A phenylalanine on a β-strand, surrounded by leucine-rich loops and a scattering of polar groups, marks the binding site on our target, a DUF1499 domain-containing protein from Gammaproteobacteria. The binder is a 79-residue minibinder with three helices.

Target sequence: MPLLKLAGPRPKSLGVDDGQLARCPRAPKCVSSQATSRRHAIAPLPMRGSVQASMQRLVDLLLEWPEAELITEQPGYLHAEFTTSLLGFVDDVEFAPAPNENVIHVRSCSRLGYSDLGTNRSRVESIRDAYINTD

Starting binder sequence: MREWFGRNLAEIVDILRELGVPEIEIRRFIALATDLFNQAAEEDGGSTNPEGPAMRRFLRQFLRLRRTVRRLLRRARRQ

The predicted pose of the binder on its target:
């Protein structure tokens, strides 16, 4: 249990609609593989096998990730909350496969604050590195 | 008010460090607190007057947090 809970409420905008994850807010606290601006853009995850196999690799990875709690698990959508250990900041990480693009789109966004100080970008890159090395 | 805020933020940060909070979490906290202070000043027309309505709301929350971290430190120091 963290010492404090700087979580903020779970945003109602989370989810996927026709393959699209929510847009990032203007503030520098969000990255998305579906964003085009340099501030928010990040590479998607590659498929590793079938769509189903790729998403399962990601689920298994997230279930083992110490800060992560898997909140929604659906064939076309994953949502995990990442909670920092002592102050309880929560960042929402979402994934949606795009089979026609052969990728998994990702969005990682902080609930509180204007700037995440690069945390969401760094987290997505760490997830990518771990995901690529699953076997 | 800005100097007062700075000194009190520094105290909270020192307490968080002594409690073993990782530096990245502390940095995010500093950024959040600073953003909220500046937001309150903007809502009050650029003034940091503690009597301003937005600044009063911010200070209430900020002082509550200071009290909480002071309590946590006292608890951690008891043998």
């Amino acid at each position: 249990m963290p010492l404090l809970k700087l979580a903020g409420p779970r945003p109602k905008s989370l989810g996927v609609d026709d393959g699209q994850l929510a847009r990032c807010p203007r503030a520098p606290k969000c990255v998305s593989s579906q964003a085009t601006s340099r501030r928010h853009a990040i590479a998607p995850l590659p498929m590793r096998g079938s769509v189903q196999a790729s998403m399962q690799r990601l689920v298994d990875l997230l279930l083992e990730w110490p800060e992560a709690e898997l909140i929604t698990e659906q064939p076309g959508y994953l949502h995990a909350e990442f909670t920092t250990s002592l102050l309880g900041f929560v960042d929402d990480v979402e994934f949606a496969p795009a089979p026609n693009e052969n990728v998994i789109h990702v969005r990682s966004c902080s609930r509180l604050g204007y700037s995440d100080l690069g945390t969401n970008r760094s987290r997505v890159e760490s997830i990518r590195d771990a995901y690529i090395n699953t076997d | 008010m800005r100097e007062w805020f700075g000194r009190n933020l520094a105290e909270i940060v020192d307490i968080l460090r002594e409690l073993g909070v990782p530096e990245i979490e502390i940095r995010r906290f500093i950024a959040l607190a600073t953003d909220l202070f500046n937001q309150a000043a903007e809502e009050d027309g650029g003034s940091t007057n503690p009597e301003g309505p937005a600044m009063r709301r911010f200070l209430r929350q900020f002082l509550r947090l200071r009290r909480t971290v002071r309590r946590l430190l006292r608890r951690a120091r008891r043998q």

At the outset, the binder's second helix lays Arg28, Phe29 and Leu32 against that phenylalanine, target Phe89, while binder Leu16, Val21, Pro22 and Glu25 meet the loop bearing target Leu86 and Leu87. All structures and effects described here are predictions from a model, and none has been tested by experiment. Each mutant is built from the best binder so far, called the parent sequence, and is compared with it.

The double mutant Val21Met and Arg28Ile is predicted to be a worse binder. In the parent sequence, Val21, in the loop after helix 1, rests on target Leu86 and Leu87. Binder Arg28 lies against target Phe89 and Leu117, forms a salt bridge with Asp91 and hydrogen-bonds to Ser110. Isoleucine can make neither polar interaction, which is a plausible cause, but the mutant cannot be placed reliably on the target and either mutation may contribute.

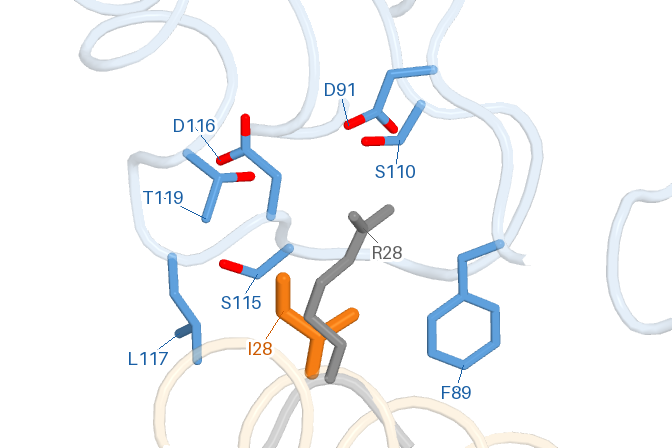
Arg28Ile near target Phe89, Asp91, Ser110 and Leu117, with the old side chain in gray, the new one in orange and target residues in blue. In every panel, a dashed line is a polar contact in that particular model; the text counts only contacts that most of the models share.

Checked computationally, Glu25Ser with Leu72Val looks like a downgrade. Glu25, on helix 2, hydrogen-bonds to target Thr84 and Ser85 and to the backbone from Ser85 to Leu87, whereas binder Leu72, on helix 3, only grazes target Leu3 and Leu4. Serine is probably too short to maintain that network. No dependable bound structure emerges, however, and the two mutations are not separated.

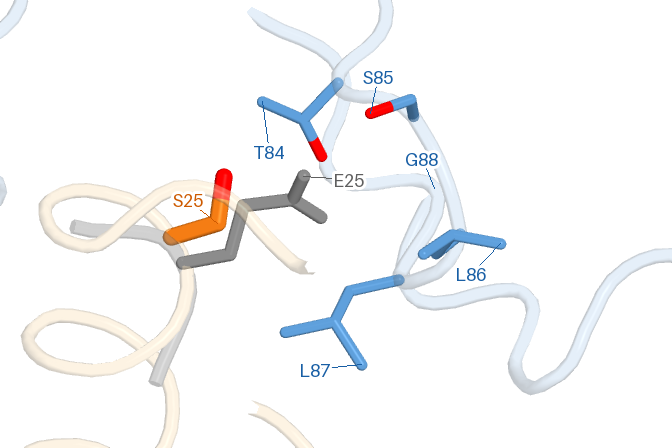
Glu25Ser beside target Thr84, Ser85, Leu86 and Leu87.

Ala31Asp improves predicted binding. The alanine, on helix 2, has no consistent partner, but the aspartate hydrogen-bonds to the backbone of target Tyr114 and Ser115 and leans against Tyr114. Binder Leu32 also gains contact with target Gly113. Loops often leave backbone NH groups exposed, and a short carboxylate side chain is well suited to accept their hydrogen bonds, which likely explains the gain. Asp31 joins the parent sequence.

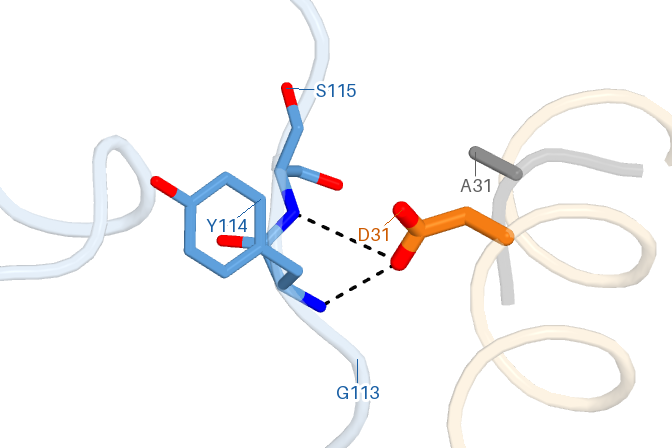
Ala31Asp with target Gly113, Tyr114 and Ser115.

Introducing Glu25Met into the binder greatly lowers its predicted affinity for the target. Methionine has roughly the reach of glutamate and could in principle still lie against target Leu86 and Leu87, but it has no carboxylate to hold the nearby hydroxyl and backbone groups. The model finds no convincing way to seat this mutant, suggesting that length and nonpolar contact are not enough here.

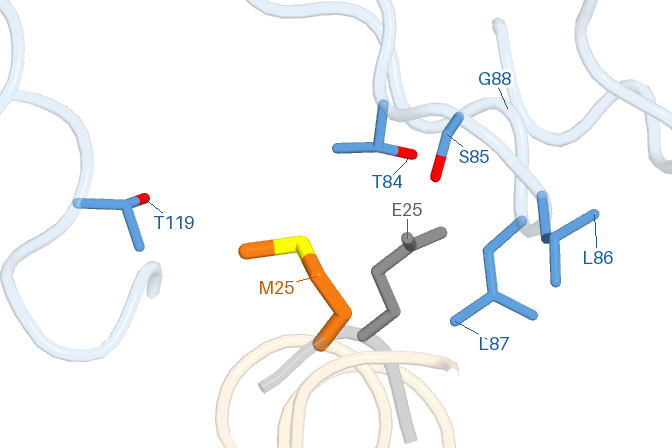
Glu25Met alongside the target segment from Thr84 to Gly88.

Pro22Ile combined with Val69Leu is expected to make a worse binder. Pro22, in the loop before helix 2, sits against target Leu86, which the isoleucine hardly reaches. On helix 3, the longer Leu69 turns a marginal contact with target Leu4 into real packing. The loss of proline's contact or rigidity may outweigh that gain, although the pair does not reveal what each mutation does alone.

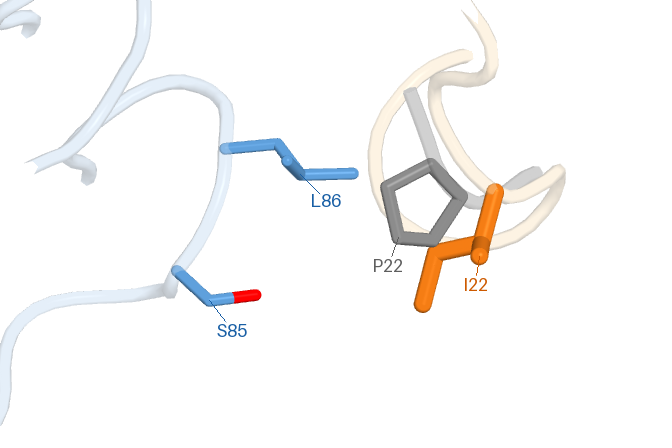
Pro22Ile next to target Ser85 and Leu86.

In the model, Arg28Trp with Asp31Phe looks like a severe downgrade. These helix 2 mutations remove the groups that bond to target Asp91 and Ser110 and to the backbone of Tyr114 and Ser115. The bound arrangement becomes uncertain, so no new contacts can be assigned. Presumably the large rings fit poorly where charged side chains had specific partners.

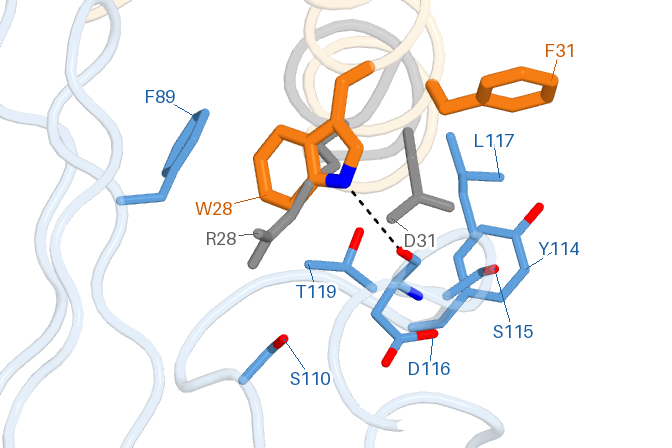
Arg28Trp and Asp31Phe among target Phe89, Ser110, Tyr114, Ser115 and Leu117.

Asp14Ser together with Asp31Ala weakens predicted binding. Position 14, on helix 1, makes no lasting contact with the target as either residue. Returning position 31 to alanine gives up the backbone hydrogen bonds to target Tyr114 and Ser115. Because the opposite mutation helps on its own, this reversal is the likelier cause, and the parent sequence keeps Asp31.

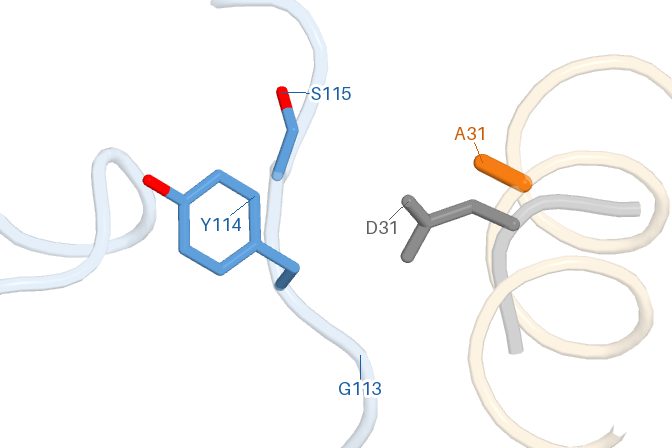
Asp31Ala facing target Gly113, Tyr114 and Ser115.

Introducing Gly20Met and Asp35His raises the computed affinity by a large margin. Position 20, in the loop after helix 1, only brushes target Leu86 before and after. Asp35, on helix 2, hydrogen-bonds to the backbone of target Tyr114 in the starting design but has no stable contact in the parent sequence; histidine now packs against that tyrosine. The new ring contact may help, as may removing a negative charge one turn from binder Asp31, though this comparison cannot divide the credit between the mutations. Both are carried forward.

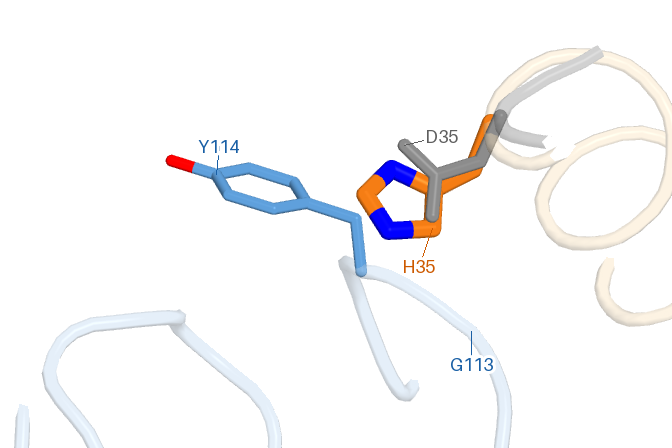
Asp35His beside target Gly113 and Tyr114.

The Val21Ser mutant is predicted to be a poorer binder. Valine at this loop position touches both target Leu86 and Leu87, whereas serine retains only Leu86. Elsewhere, binder His35 loses its packing on target Tyr114, while binder Arg28 gains contact with target Leu117. A small polar side chain probably covers the leucine pair less well than a branched hydrocarbon does.

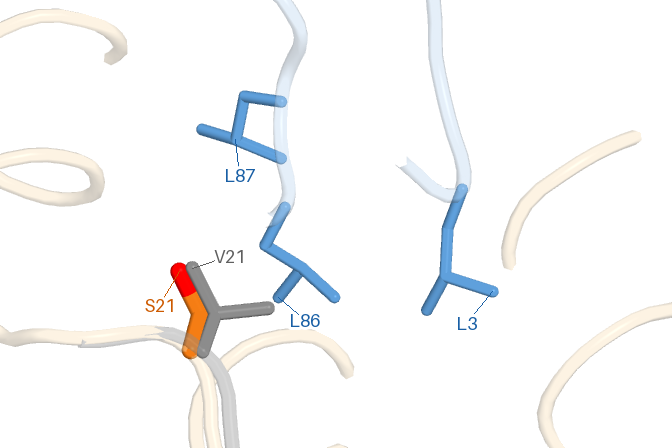
Val21Ser with target Leu3, Leu86 and Leu87.

Evaluated by computation, Leu16Phe looks like an upgrade. The leucine, on helix 1, contacts target Leu87, and the larger phenylalanine spans both Leu87 and Leu4. Binder Phe29 also picks up target Leu6, and binder Leu72 settles against target Leu3. The ring appears to extend the hydrophobic interface toward the leucines at the target's N-terminus. Phe16 enters the parent sequence.

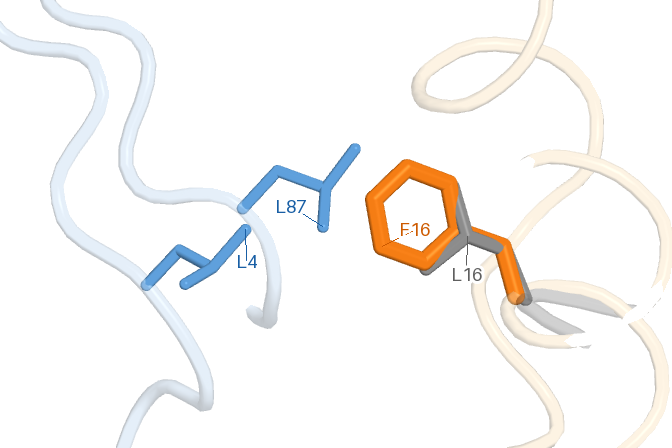
Leu16Phe with target Leu4 and Leu87.

Asp31Tyr sharply weakens binding in the model. The tyrosine finds a contact with target Leu117, but the aspartate's hydrogen bonds to the backbone of target Tyr114 and Ser115 disappear, along with its packing on Ser115. Extra nonpolar contact seems a poor exchange for those directional bonds.

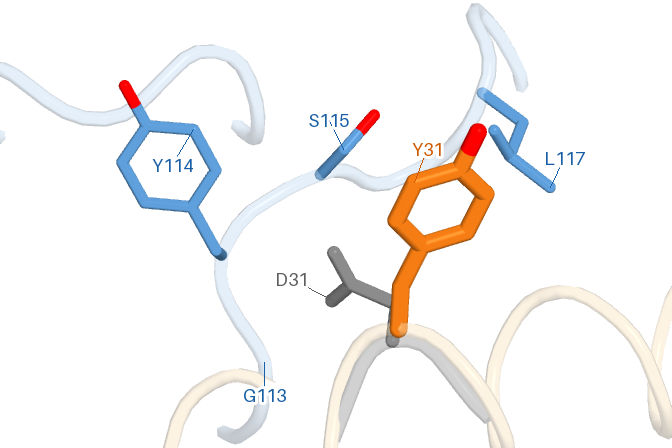
Asp31Tyr near target Tyr114, Ser115 and Leu117.

Placing Glu25Ile in the binder drastically lowers its expected affinity. The glutamate both packs against and hydrogen-bonds to the target stretch from Thr84 to Leu87, and with isoleucine there is no trustworthy model of the complex. As with methionine, the likely lesson is that this loop needs a hydrogen-bond acceptor, however greasy its side chains look.

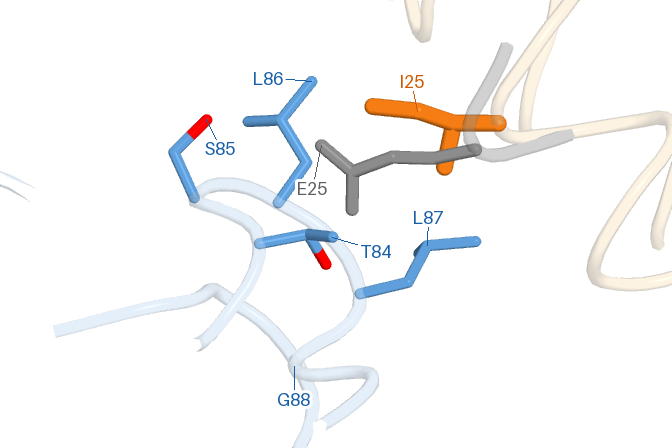
Glu25Ile beside target residues Thr84 through Gly88.

Asp31Thr is predicted to give a much worse binder. Threonine makes only glancing contact with target Ser115 and Leu117 and does not preserve the bonds to the backbone of Tyr114 and Ser115. Being small and polar is apparently insufficient: its hydroxyl has less reach than a carboxylate, and its β-branching is also unfavorable in a helix.

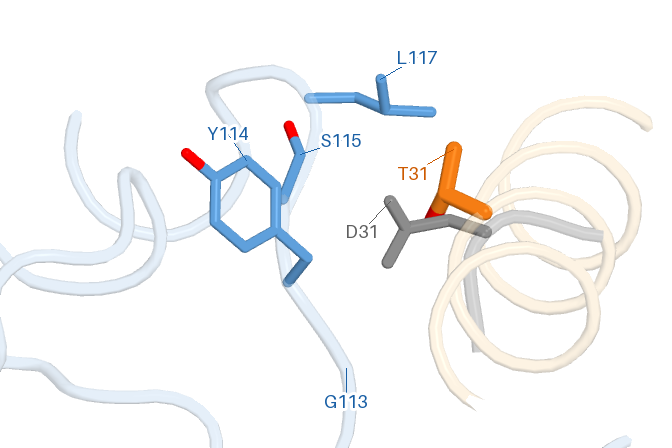
Asp31Thr with target Gly113, Tyr114, Ser115 and Leu117.

When modelled, Met20His looks like an even trade. Both side chains merely skim target Leu86 from the binder's loop, so there is probably little interaction to gain or lose. The parent sequence retains Met20.

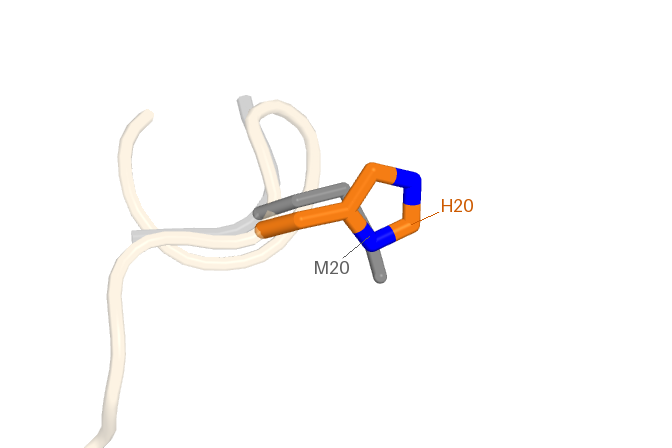
Met20His, with no target residue close enough to be drawn.

Asp31Gln paired with His35Val greatly weakens predicted binding. Glutamine keeps a hydrogen bond to the backbone of target Ser115 but loses the one to Tyr114, and valine scarcely reaches the tyrosine on which histidine rests. Both mutations thus loosen the contact between helix 2 and the same target loop, and either or both may account for the drop.

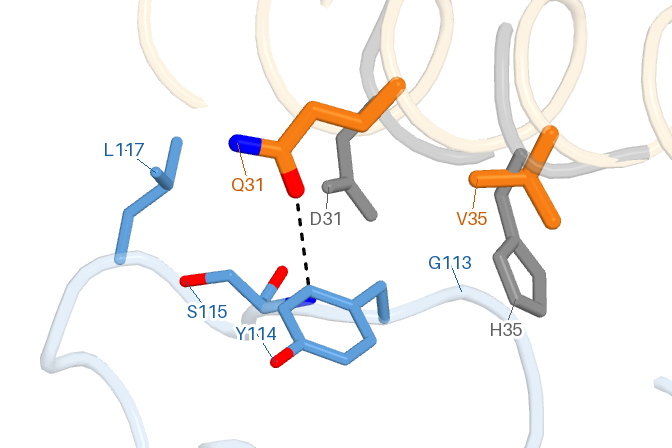
Asp31Gln and His35Val opposite target Gly113, Tyr114, Ser115 and Leu117.

Introducing Arg2Glu and Met20Gly leaves the computed affinity about the same, and the parent sequence stands. Position 2, on helix 1, has no regular target contact with either charge, and glycine at position 20 is as marginal to target Leu86 as methionine. Unless the two mutations offset each other, Met20 is dispensable, which points to Asp35His as the probable source of the earlier joint gain.

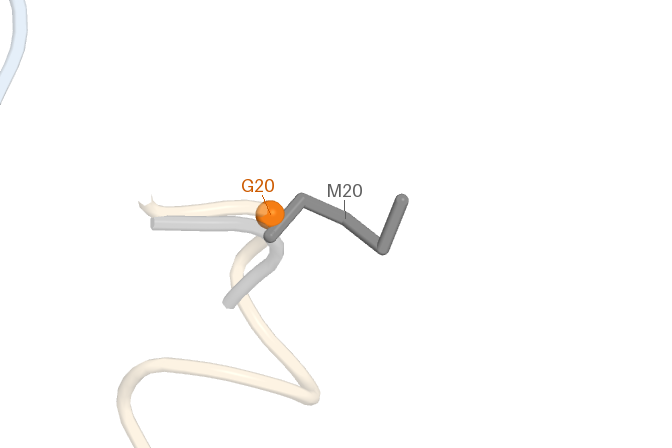
Met20Gly, with no target residue near enough to appear.

The best design overall carries Leu16Phe, Gly20Met, Ala31Asp and Asp35His. It is predicted to bind far better than the starting design, and its interface is modelled with confidence.

Final binder sequence: MREWFGRNLAEIVDIFRELMVPEIEIRRFIDLATHLFNQAAEEDGGSTNPEGPAMRRFLRQFLRLRRTVRRLLRRARRQ

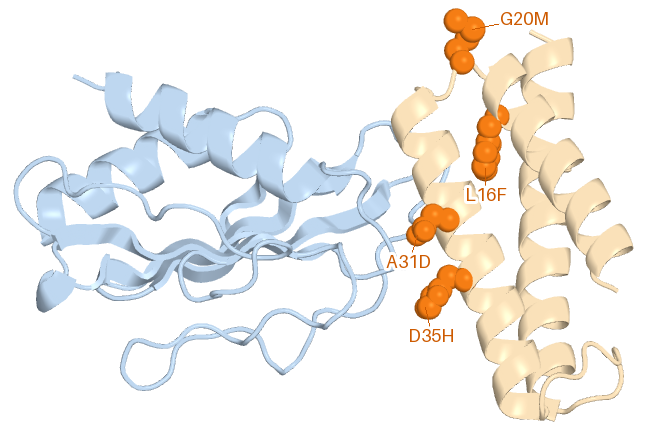
The final complex, with the target in pale blue, the binder in pale orange and the side chains that differ from the start as orange spheres.

For this target, the predictions favor a helix that sets specific polar groups within a broad hydrophobic contact. The clearest preferences are two binder carboxylates directed at target backbone: Glu25 for the loop from Ser85 to Leu87, and Asp31 for Tyr114 and Ser115. Between them, binder Arg28 pairs with target Asp91 and Ser110 despite the nearby positive charge of target Arg123, and farther along, binder His35 offers a ring to target Tyr114. The support for Arg28 and His35 comes only from double mutants.

Around these groups, the predictions favor nonpolar side chains: binder Phe29 and Leu32 on target Phe89, binder Val21 and Pro22 against the target's Leu86 and Leu87 loop, and an aromatic ring at binder position 16 bridging target Leu4 and Leu87. Binder positions 2 and 20 appear tolerant. The changes to avoid are a small polar residue at position 21, a hydrophobic replacement for Glu25, and the exchange of Asp31 for a side chain, whether bulky or small, that cannot keep its hydrogen bonds to the target backbone.